Mutational analysis of a minibinder against a nucleotidyltransferase domain-containing protein

The target is a nucleotidyltransferase domain-containing protein from Alphaproteobacteria.

Target sequence: MTNGLSEQHSNAIKYWAKQHSIIRKVILFGSRARGTHSANSDFDLAIQVFPASPHHYAQMAYMDWHDRRVEDLEAALNHRVQLEWFAPGAGLAIERSIKSEGVTVFFRQYFEDEAG

Starting binder sequence: MTKVAKELLDEVQEARKEAGLNLDLLQDLFLEIFRKSNRALRNGKISKAEKAAVKKEIFKVFDEVKEEVRKAQ

Folding the sequences together gives this model.
Amino acid sequence: MTNGLSEQHSNAIKYWAKQHSIIRKVILFGSRARGTHSANSDFDLAIQVFPASPHHYAQMAYMDWHDRRVEDLEAALNHRVQLEWFAPGAGLAIERSIKSEGVTVFFRQYFEDEAG
Amino acid sequence: MTKVAKELLDEVQEARKEAGLNLDLLQDLFLEIFRKSNRALRNGKISKAEKAAVKKEIFKVFDEVKEEVRKAQ
């Protein structure tokens, strides 16, 4: 665990991620990943979704459900959360942060249907 | 309405012009605007209501372009 991510916080993020079947990976970045954070620092989290998501217009679906997912995670962590969509090659700043300092918190190998 | 919020709403209309009927490109452009709105909210440059207005405009325009694509088929 990094200094910016306690075992309790890590478990909360994992539990949250397990509730959302389209999430393939959750990556911590920013000050908490670098260890330059304060106790009140936001959690900067990037998510990668499965490329074969069953949702047509996956980015619109992400934007539609983003704010509620952030609210849920903020309640679980009792901290502000900056949740970012990540796809390799999409963004300059976030991609560099992830490559240099990213800490994978959650990984799911296969897409899982809600019905199982 | 703040200057930043107005600029974000303008970006939604510019993205519509840039994408035309290319819904994949429109999604990419709208996701970037959405990211900007989240950062602006975090940094105190816009309110929650202003961010919600930008999101609402994104979905409204996307639905309008979807209908235009449907009619063109």

All structures and outcomes described here are model predictions, not experimental results.

The first mutant carries R42K, in helix 2 of the binder, where the arginine packs against target Q82. Judged against the template (the best design so far, here the starting binder), R42K confers no change in predicted binding. The lysine keeps the Q82 contact and adds a salt bridge to target D42. One long, positive side chain appears to serve as well as another, and R42 is retained.

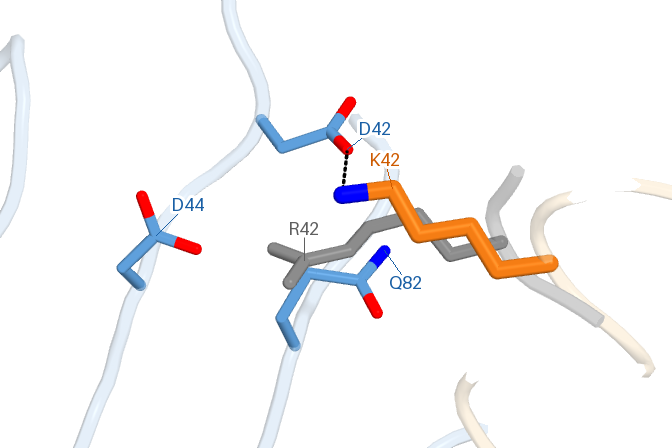
R42K beside target D42, D44 and Q82, with the old side chain in gray, the new one in orange and target residues in blue. Each close-up shows one of several predicted models, with close polar atoms joined by dashes; the description keeps to bonds found in a majority of the models.

R35N replaces a helix 2 arginine that forms a salt bridge with target E84 and a hydrogen bond to the backbone of target W85. In the model, this mutant looks like a better binder than the template. N35 only grazes E84, and binder R39, one turn along, takes over the salt bridge, while binder L31 loses contact with target M63. A shorter side chain may let the helix settle more comfortably against the target strand that carries E84. R35N is carried forward.

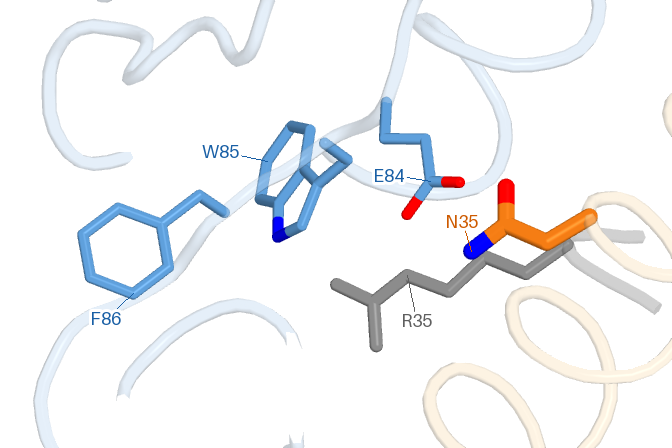
R35N with target E84, W85 and F86.

The next mutant combines T2S, D28N, L31V and R39K. T2, in a loop, has no stable target contact. In helix 2, D28 hydrogen bonds to target Q59, L31 packs against target Q59, Y62 and W85, and R39 pairs with target E84. With these mutations introduced, predicted affinity rises. S2 remains out of contact, N28 still bonds to Q59, V31 additionally reaches target L92, and K39 leaves E84 to brush target Q82. Binder N35 now hydrogen bonds to E84, E32 to the backbone of target A93, and F34 gains contact with Y62, although Q27 and K55 each lose a polar interaction. Helix 2 seems to sit more closely, but no single mutation can be credited. All four enter the template.

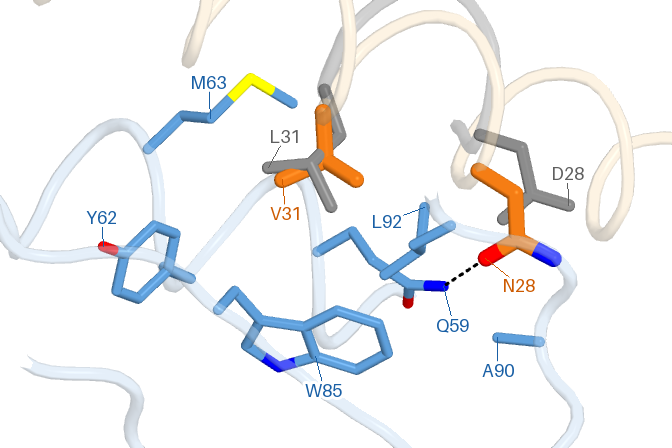
L31V and D28N with target Q59, Y62, M63, W85, A90 and L92.

L23Y, V31L, N35H and F62M are tested together. In the template, L23 rests on target Y57, V31 on target Q59, Y62, W85 and L92, and N35 bonds to target E84. F62, in helix 3, covers target Y57 and M60. Predicted affinity for this mutant goes down sharply. L31 adds target M63 and H35 reaches W85, but neither Y23 nor M62 packs on Y57. Binder Q27 also loses Y57, along with its hydrogen bonds to the backbone of target A58 and Q59. Release of this end of the interface is a plausible cause, and the mutations are discarded.

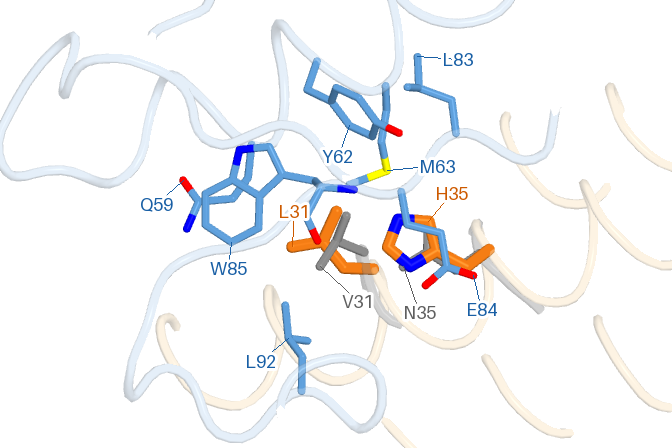
V31L and N35H with target Q59, Y62, M63, L83, E84, W85 and L92.

Another mutant carries Q27Y, F30Y, F34A and F59Y. Q27 packs on target Y57, Q59 and M60 and bonds to the backbone of A58 and Q59, while F30 lightly touches target M60 and M63. F34 lies against target Y62, M63 and H66, and F59, in helix 3, against target M60, M63 and D64. The mutant is dropped, with far weaker predicted binding. The model finds no reliable placement for it, so new contacts cannot be described. Removing both the glutamine amide and the ring at 34 may contribute, but the individual effects are unresolved.

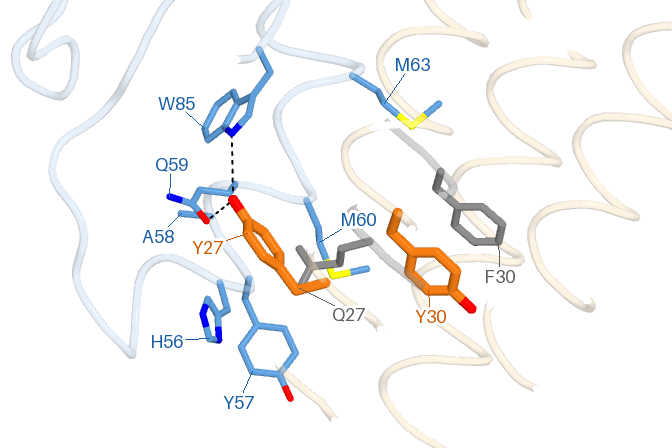
Q27Y and F30Y with target H56, Y57, A58, Q59, M60, M63 and W85.

V31A, F34M, K55R and F59M span helices 2 and 3. V31, F34 and F59 pack along the target helix bearing Q59, M60, Y62, M63 and H66, and K55 bonds to the backbone of target M63 and pairs with target D64. Judged against the template, the combination confers greatly diminished predicted binding. A31 keeps only target W85 and L92, M34 only M63, and M59 only M60, while R55 pairs with target D67. Binder L23 and Q27 also lose target Y57. Smaller or more flexible side chains probably cover this largely nonpolar surface less well. The template is unchanged.

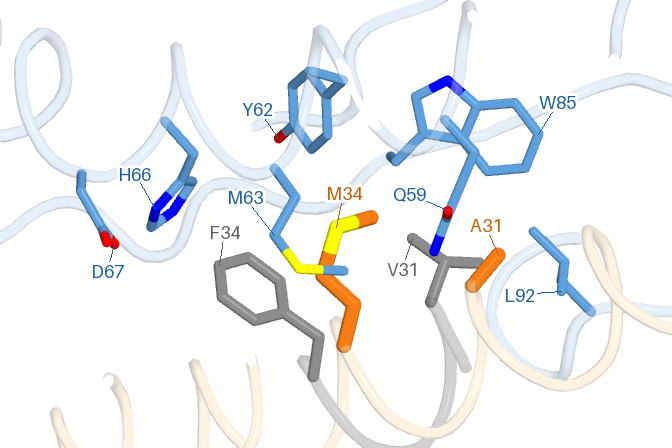
V31A and F34M with target Q59, Y62, M63, H66, D67, W85 and L92.

V31K alters only the valine that sits among target Q59, Y62, W85 and L92. The modelled mutant looks like a much worse binder than the template. Of those neighbors, the lysine keeps just Q59. Binder E32 loses target L92 and A93, and F34 loses Y62, which a new salt bridge from K55 to target D67 does not offset. A long, charged side chain is probably a poor fit among aromatic and aliphatic groups, and V31 stays.

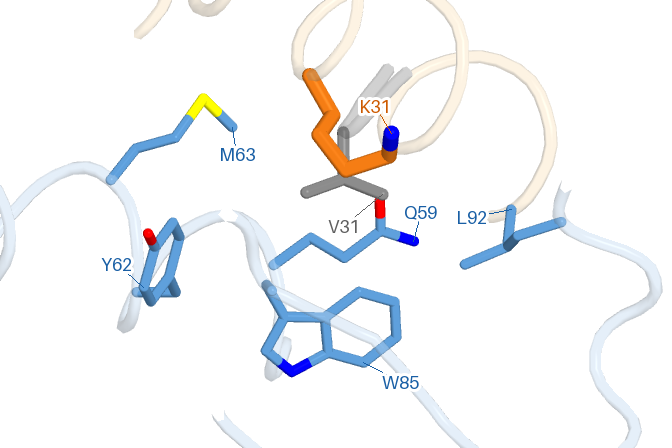
V31K with target Q59, Y62, M63, W85 and L92.

Q27F replaces the glutamine that both packs on target Y57, Q59 and M60 and hydrogen bonds to the adjacent backbone. With Q27F introduced, computed affinity falls steeply. The phenylalanine packs on the same residues but cannot form the hydrogen bonds. Further along, binder V31 loses target Y62 and N35 loses its bond to target E84. The amide therefore seems to hold helix 2 in position in a way that packing alone cannot, and Q27 is kept.

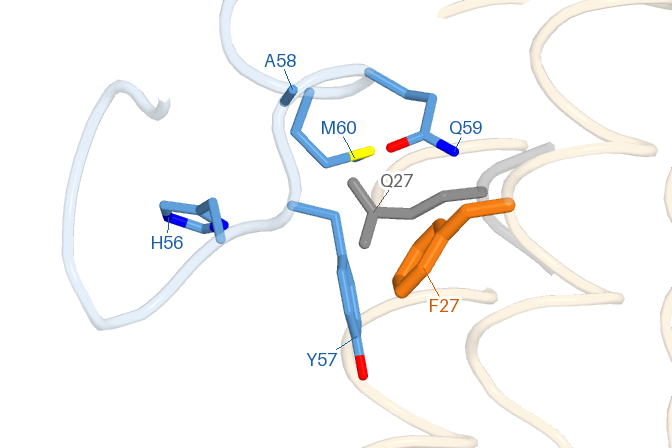
Q27F with target H56, Y57, A58, Q59 and M60.

N28S shortens the neighboring residue, which hydrogen bonds to target Q59. Predicted affinity for the mutant goes down. The serine barely reaches Q59, and binder V31 loses target Y62, although K55 gains a salt bridge to target D67. Both aspartate and asparagine bond to Q59 from this position, so serine is probably too short. N28 remains.

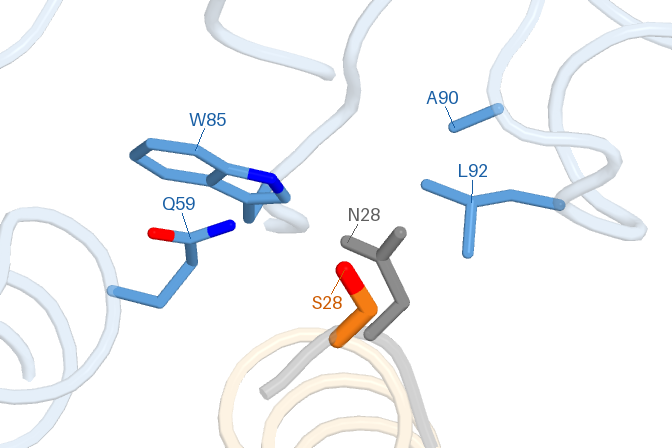
N28S with target Q59, W85, A90 and L92.

F34W, N35D, F59L and F62R change three phenylalanines that pack on the target stretch from Y57 to H66, together with the asparagine bonded to target E84. This mutant is set aside, as it is predicted to bind far worse. No dependable bound arrangement emerges. Aspartate could repel E84, and the other mutations could disturb the nonpolar packing around target M60 and M63, but these possibilities cannot be separated.

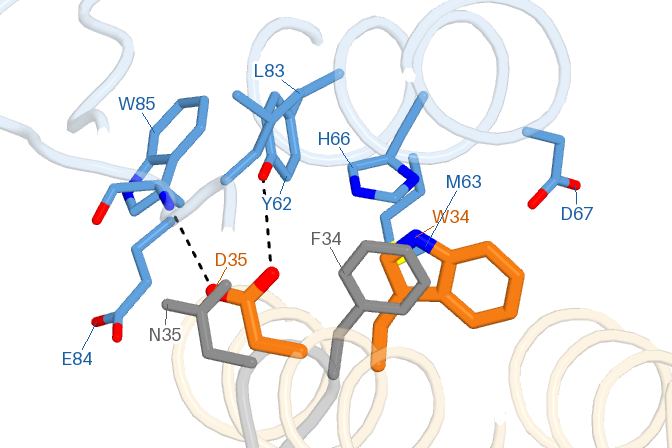
F34W and N35D with target Y62, M63, H66, D67, L83, E84 and W85.

F30Y, now on its own, adds a hydroxyl to a helix 2 ring that only skims target M60 and M63. Relative to the template, it confers no change in predicted binding. The tyrosine still brushes M63 and finds no new partner. The position appears peripheral enough to tolerate the hydroxyl, and the template keeps F30.

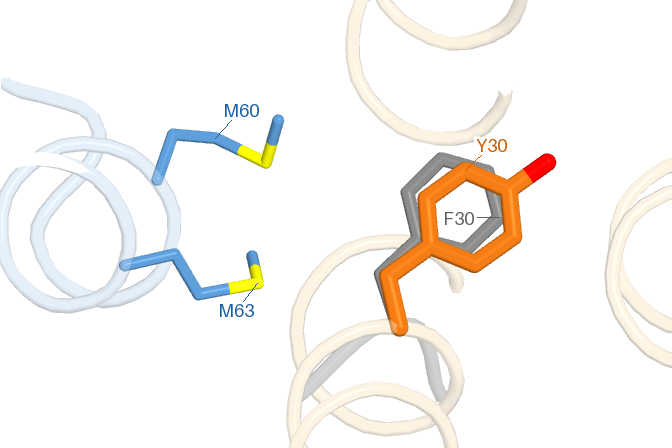
F30Y with target M60 and M63.

R42I is paired with A52M. In this template, R42 packs against target R80 and shares a backbone hydrogen bond with it, which brings like charges close together. A52, in helix 3, has no stable target contact. By prediction, the double mutant looks like a better binder than the template. I42 packs on target R80 and Q82, M52 grazes target D67, and binder K55 forms a salt bridge with D67. Relief of charge repulsion would fit the earlier lack of gain from lysine, although a contribution from A52M cannot be excluded. Both mutations are carried forward.

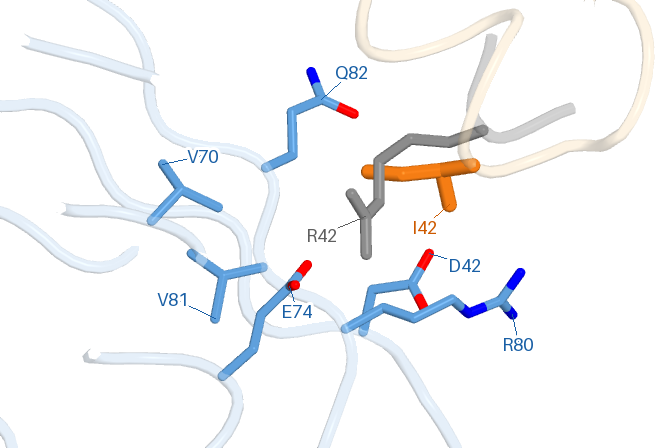
R42I with target D42, V70, E74, R80, V81 and Q82.

F30L puts an aliphatic side chain in place of the ring that lies at the edge of target M60 and M63. With F30L introduced, modelled affinity rises. The leucine touches those methionines just as lightly, so its own contacts do not explain the gain. Elsewhere, binder V31 now packs on M63, and K39 forms salt bridges with target D42 and D44. Removing the ring, which tyrosine retained, may allow helix 2 to seat better. This mutant becomes the template.

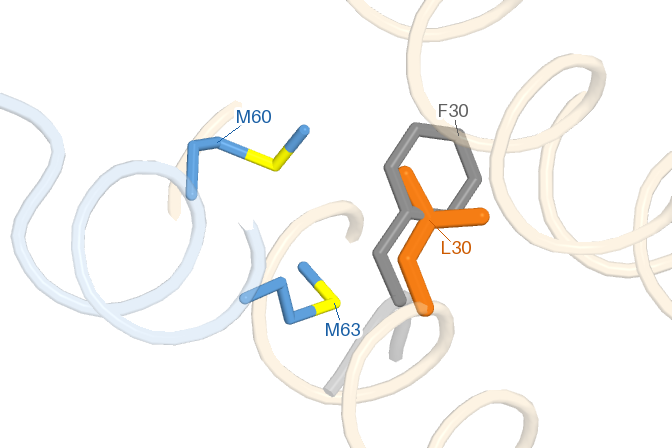
F30L with target M60 and M63.

F34Y adds a hydroxyl to the ring that packs against target Y62, M63 and H66. Predicted affinity for this mutant goes down markedly. The tyrosine keeps that packing and even hydrogen bonds to target H66 and D67. However, binder N38 loses its own bond to H66, and K39 loses its salt bridges to target D42 and D44. Accommodating the hydroxyl may displace the following turns of the helix, at a cost greater than the new bonds repay. F34 is retained.

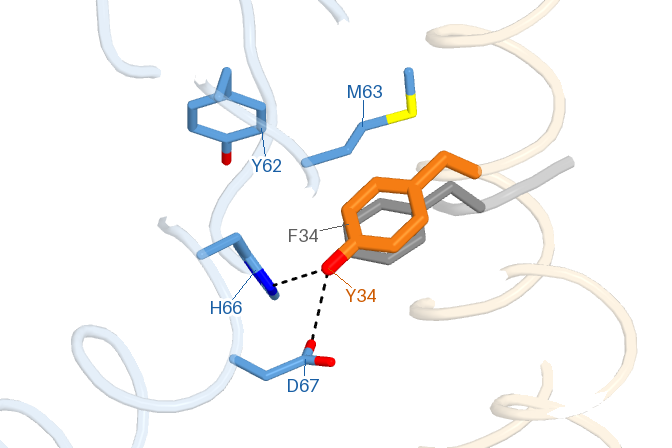
F34Y with target Y62, M63, H66 and D67.

N35R is combined with K51A. N35 bonds to target E84 and shares a backbone hydrogen bond with target Q82, while K51, in helix 3, forms a salt bridge with target D67. The pair is dropped, with much weaker predicted binding. R35 pairs with E84 but lacks the Q82 bond, and A51 has no stable contact. Binder V31 shifts from target L92 to W85, and K39 loses target D42. These changes suggest a displaced helix 2, although this mutant alone does not show which mutation is responsible.

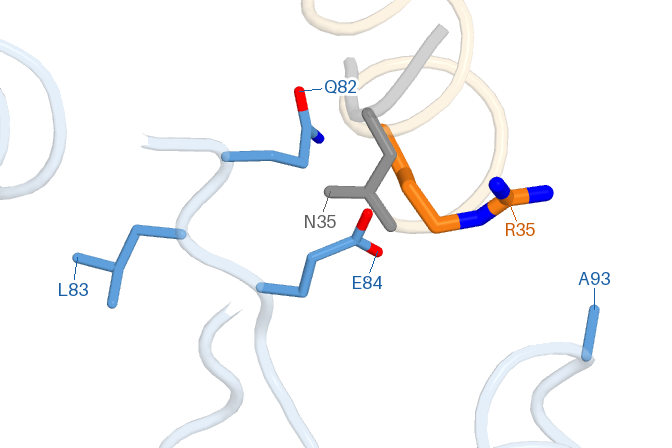
N35R with target Q82, L83, E84 and A93.

F34L and N35G reduce adjacent side chains, the ring on target Y62, M63 and H66 and the amide on target E84. Judged against the template, they confer strongly diminished predicted binding, and the model cannot place the binder with confidence. Leucine offers less surface than phenylalanine, and glycine both removes the amide and tends to destabilize helices. Either could contribute, and neither is adopted.

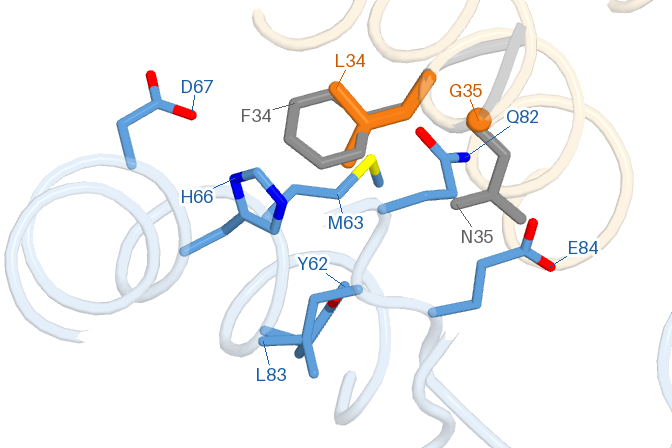
F34L and N35G, laid onto the pose of the earlier design, with target Y62, M63, H66, D67, Q82, L83 and E84.

N35R is next tested alone, again replacing the asparagine that contacts target Q82 and E84. In the model, it looks like a far worse binder than the template. The salt bridge to E84 forms, but the Q82 bond is absent, binder N28 loses target A90 and L92, and V31 also loses L92. Arginine is thus sufficient for a large predicted loss, probably because its bulk pushes helix 2 away from the target loop at A90 and L92. N35 stays.

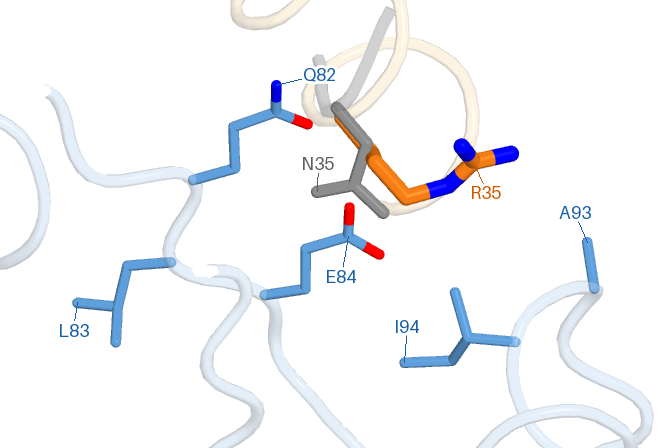
N35R with target Q82, L83, E84, A93 and I94.

K51S removes the helix 3 lysine that pairs with target D67. With K51S introduced, predicted affinity holds steady. The serine makes no lasting target contact, so this salt bridge appears dispensable, perhaps because binder K55 also pairs with D67 in the template. K51 is left in place.

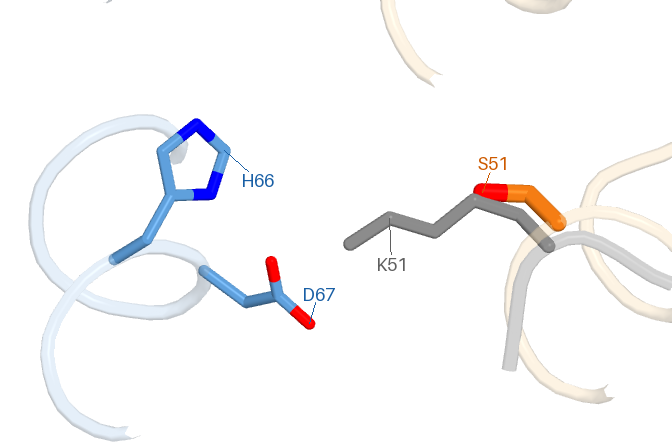
K51S with target H66 and D67.

The best design overall is the template established by F30L. It carries T2S, D28N, F30L, L31V, R35N, R39K, R42I and A52M, has a confidently modelled interface, and is predicted to bind far better than the starting binder.

Final binder sequence: MSKVAKELLDEVQEARKEAGLNLDLLQNLLVEIFNKSNKALINGKISKAEKMAVKKEIFKVFDEVKEEVRKAQ

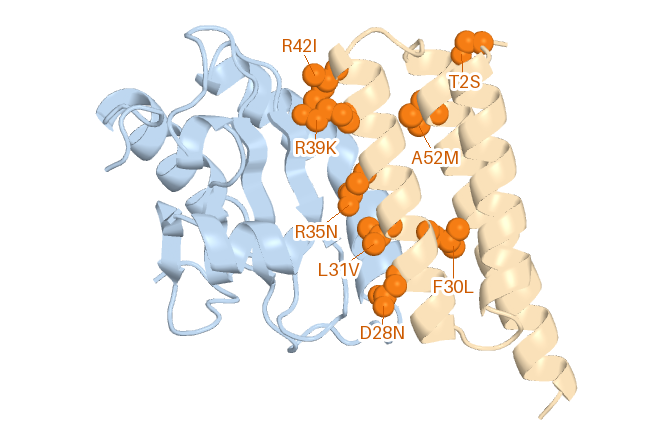
The final complex, with the target in pale blue, the binder in pale orange and side chains that differ from the start as orange spheres.

The predictions favor a binder that covers target Y57, M60, Y62, M63 and L92 with close-fitting nonpolar side chains. Binder position 31 suits a compact hydrophobic residue such as valine, position 34 suits phenylalanine, and position 30 does better with leucine than with an aromatic ring. L23, I58, F59 and F62 complete this surface, although I58 is untested and the others are mutated only in combination.

Around this core, the predictions favor amides of the right length: Q27 for the backbone of target A58 to M60, N28 for target Q59, and N35 for target E84. K39 complements target D42 and D44, and an uncharged residue at 42 appears to suit target R80, whereas the charge at 51 is optional. The changes to avoid are phenylalanine at 27, serine at 28, lysine at 31, tyrosine at 34 and arginine at 35. The last two show that a new hydrogen bond or salt bridge can accompany weaker predicted binding when neighboring contacts along helix 2 are lost.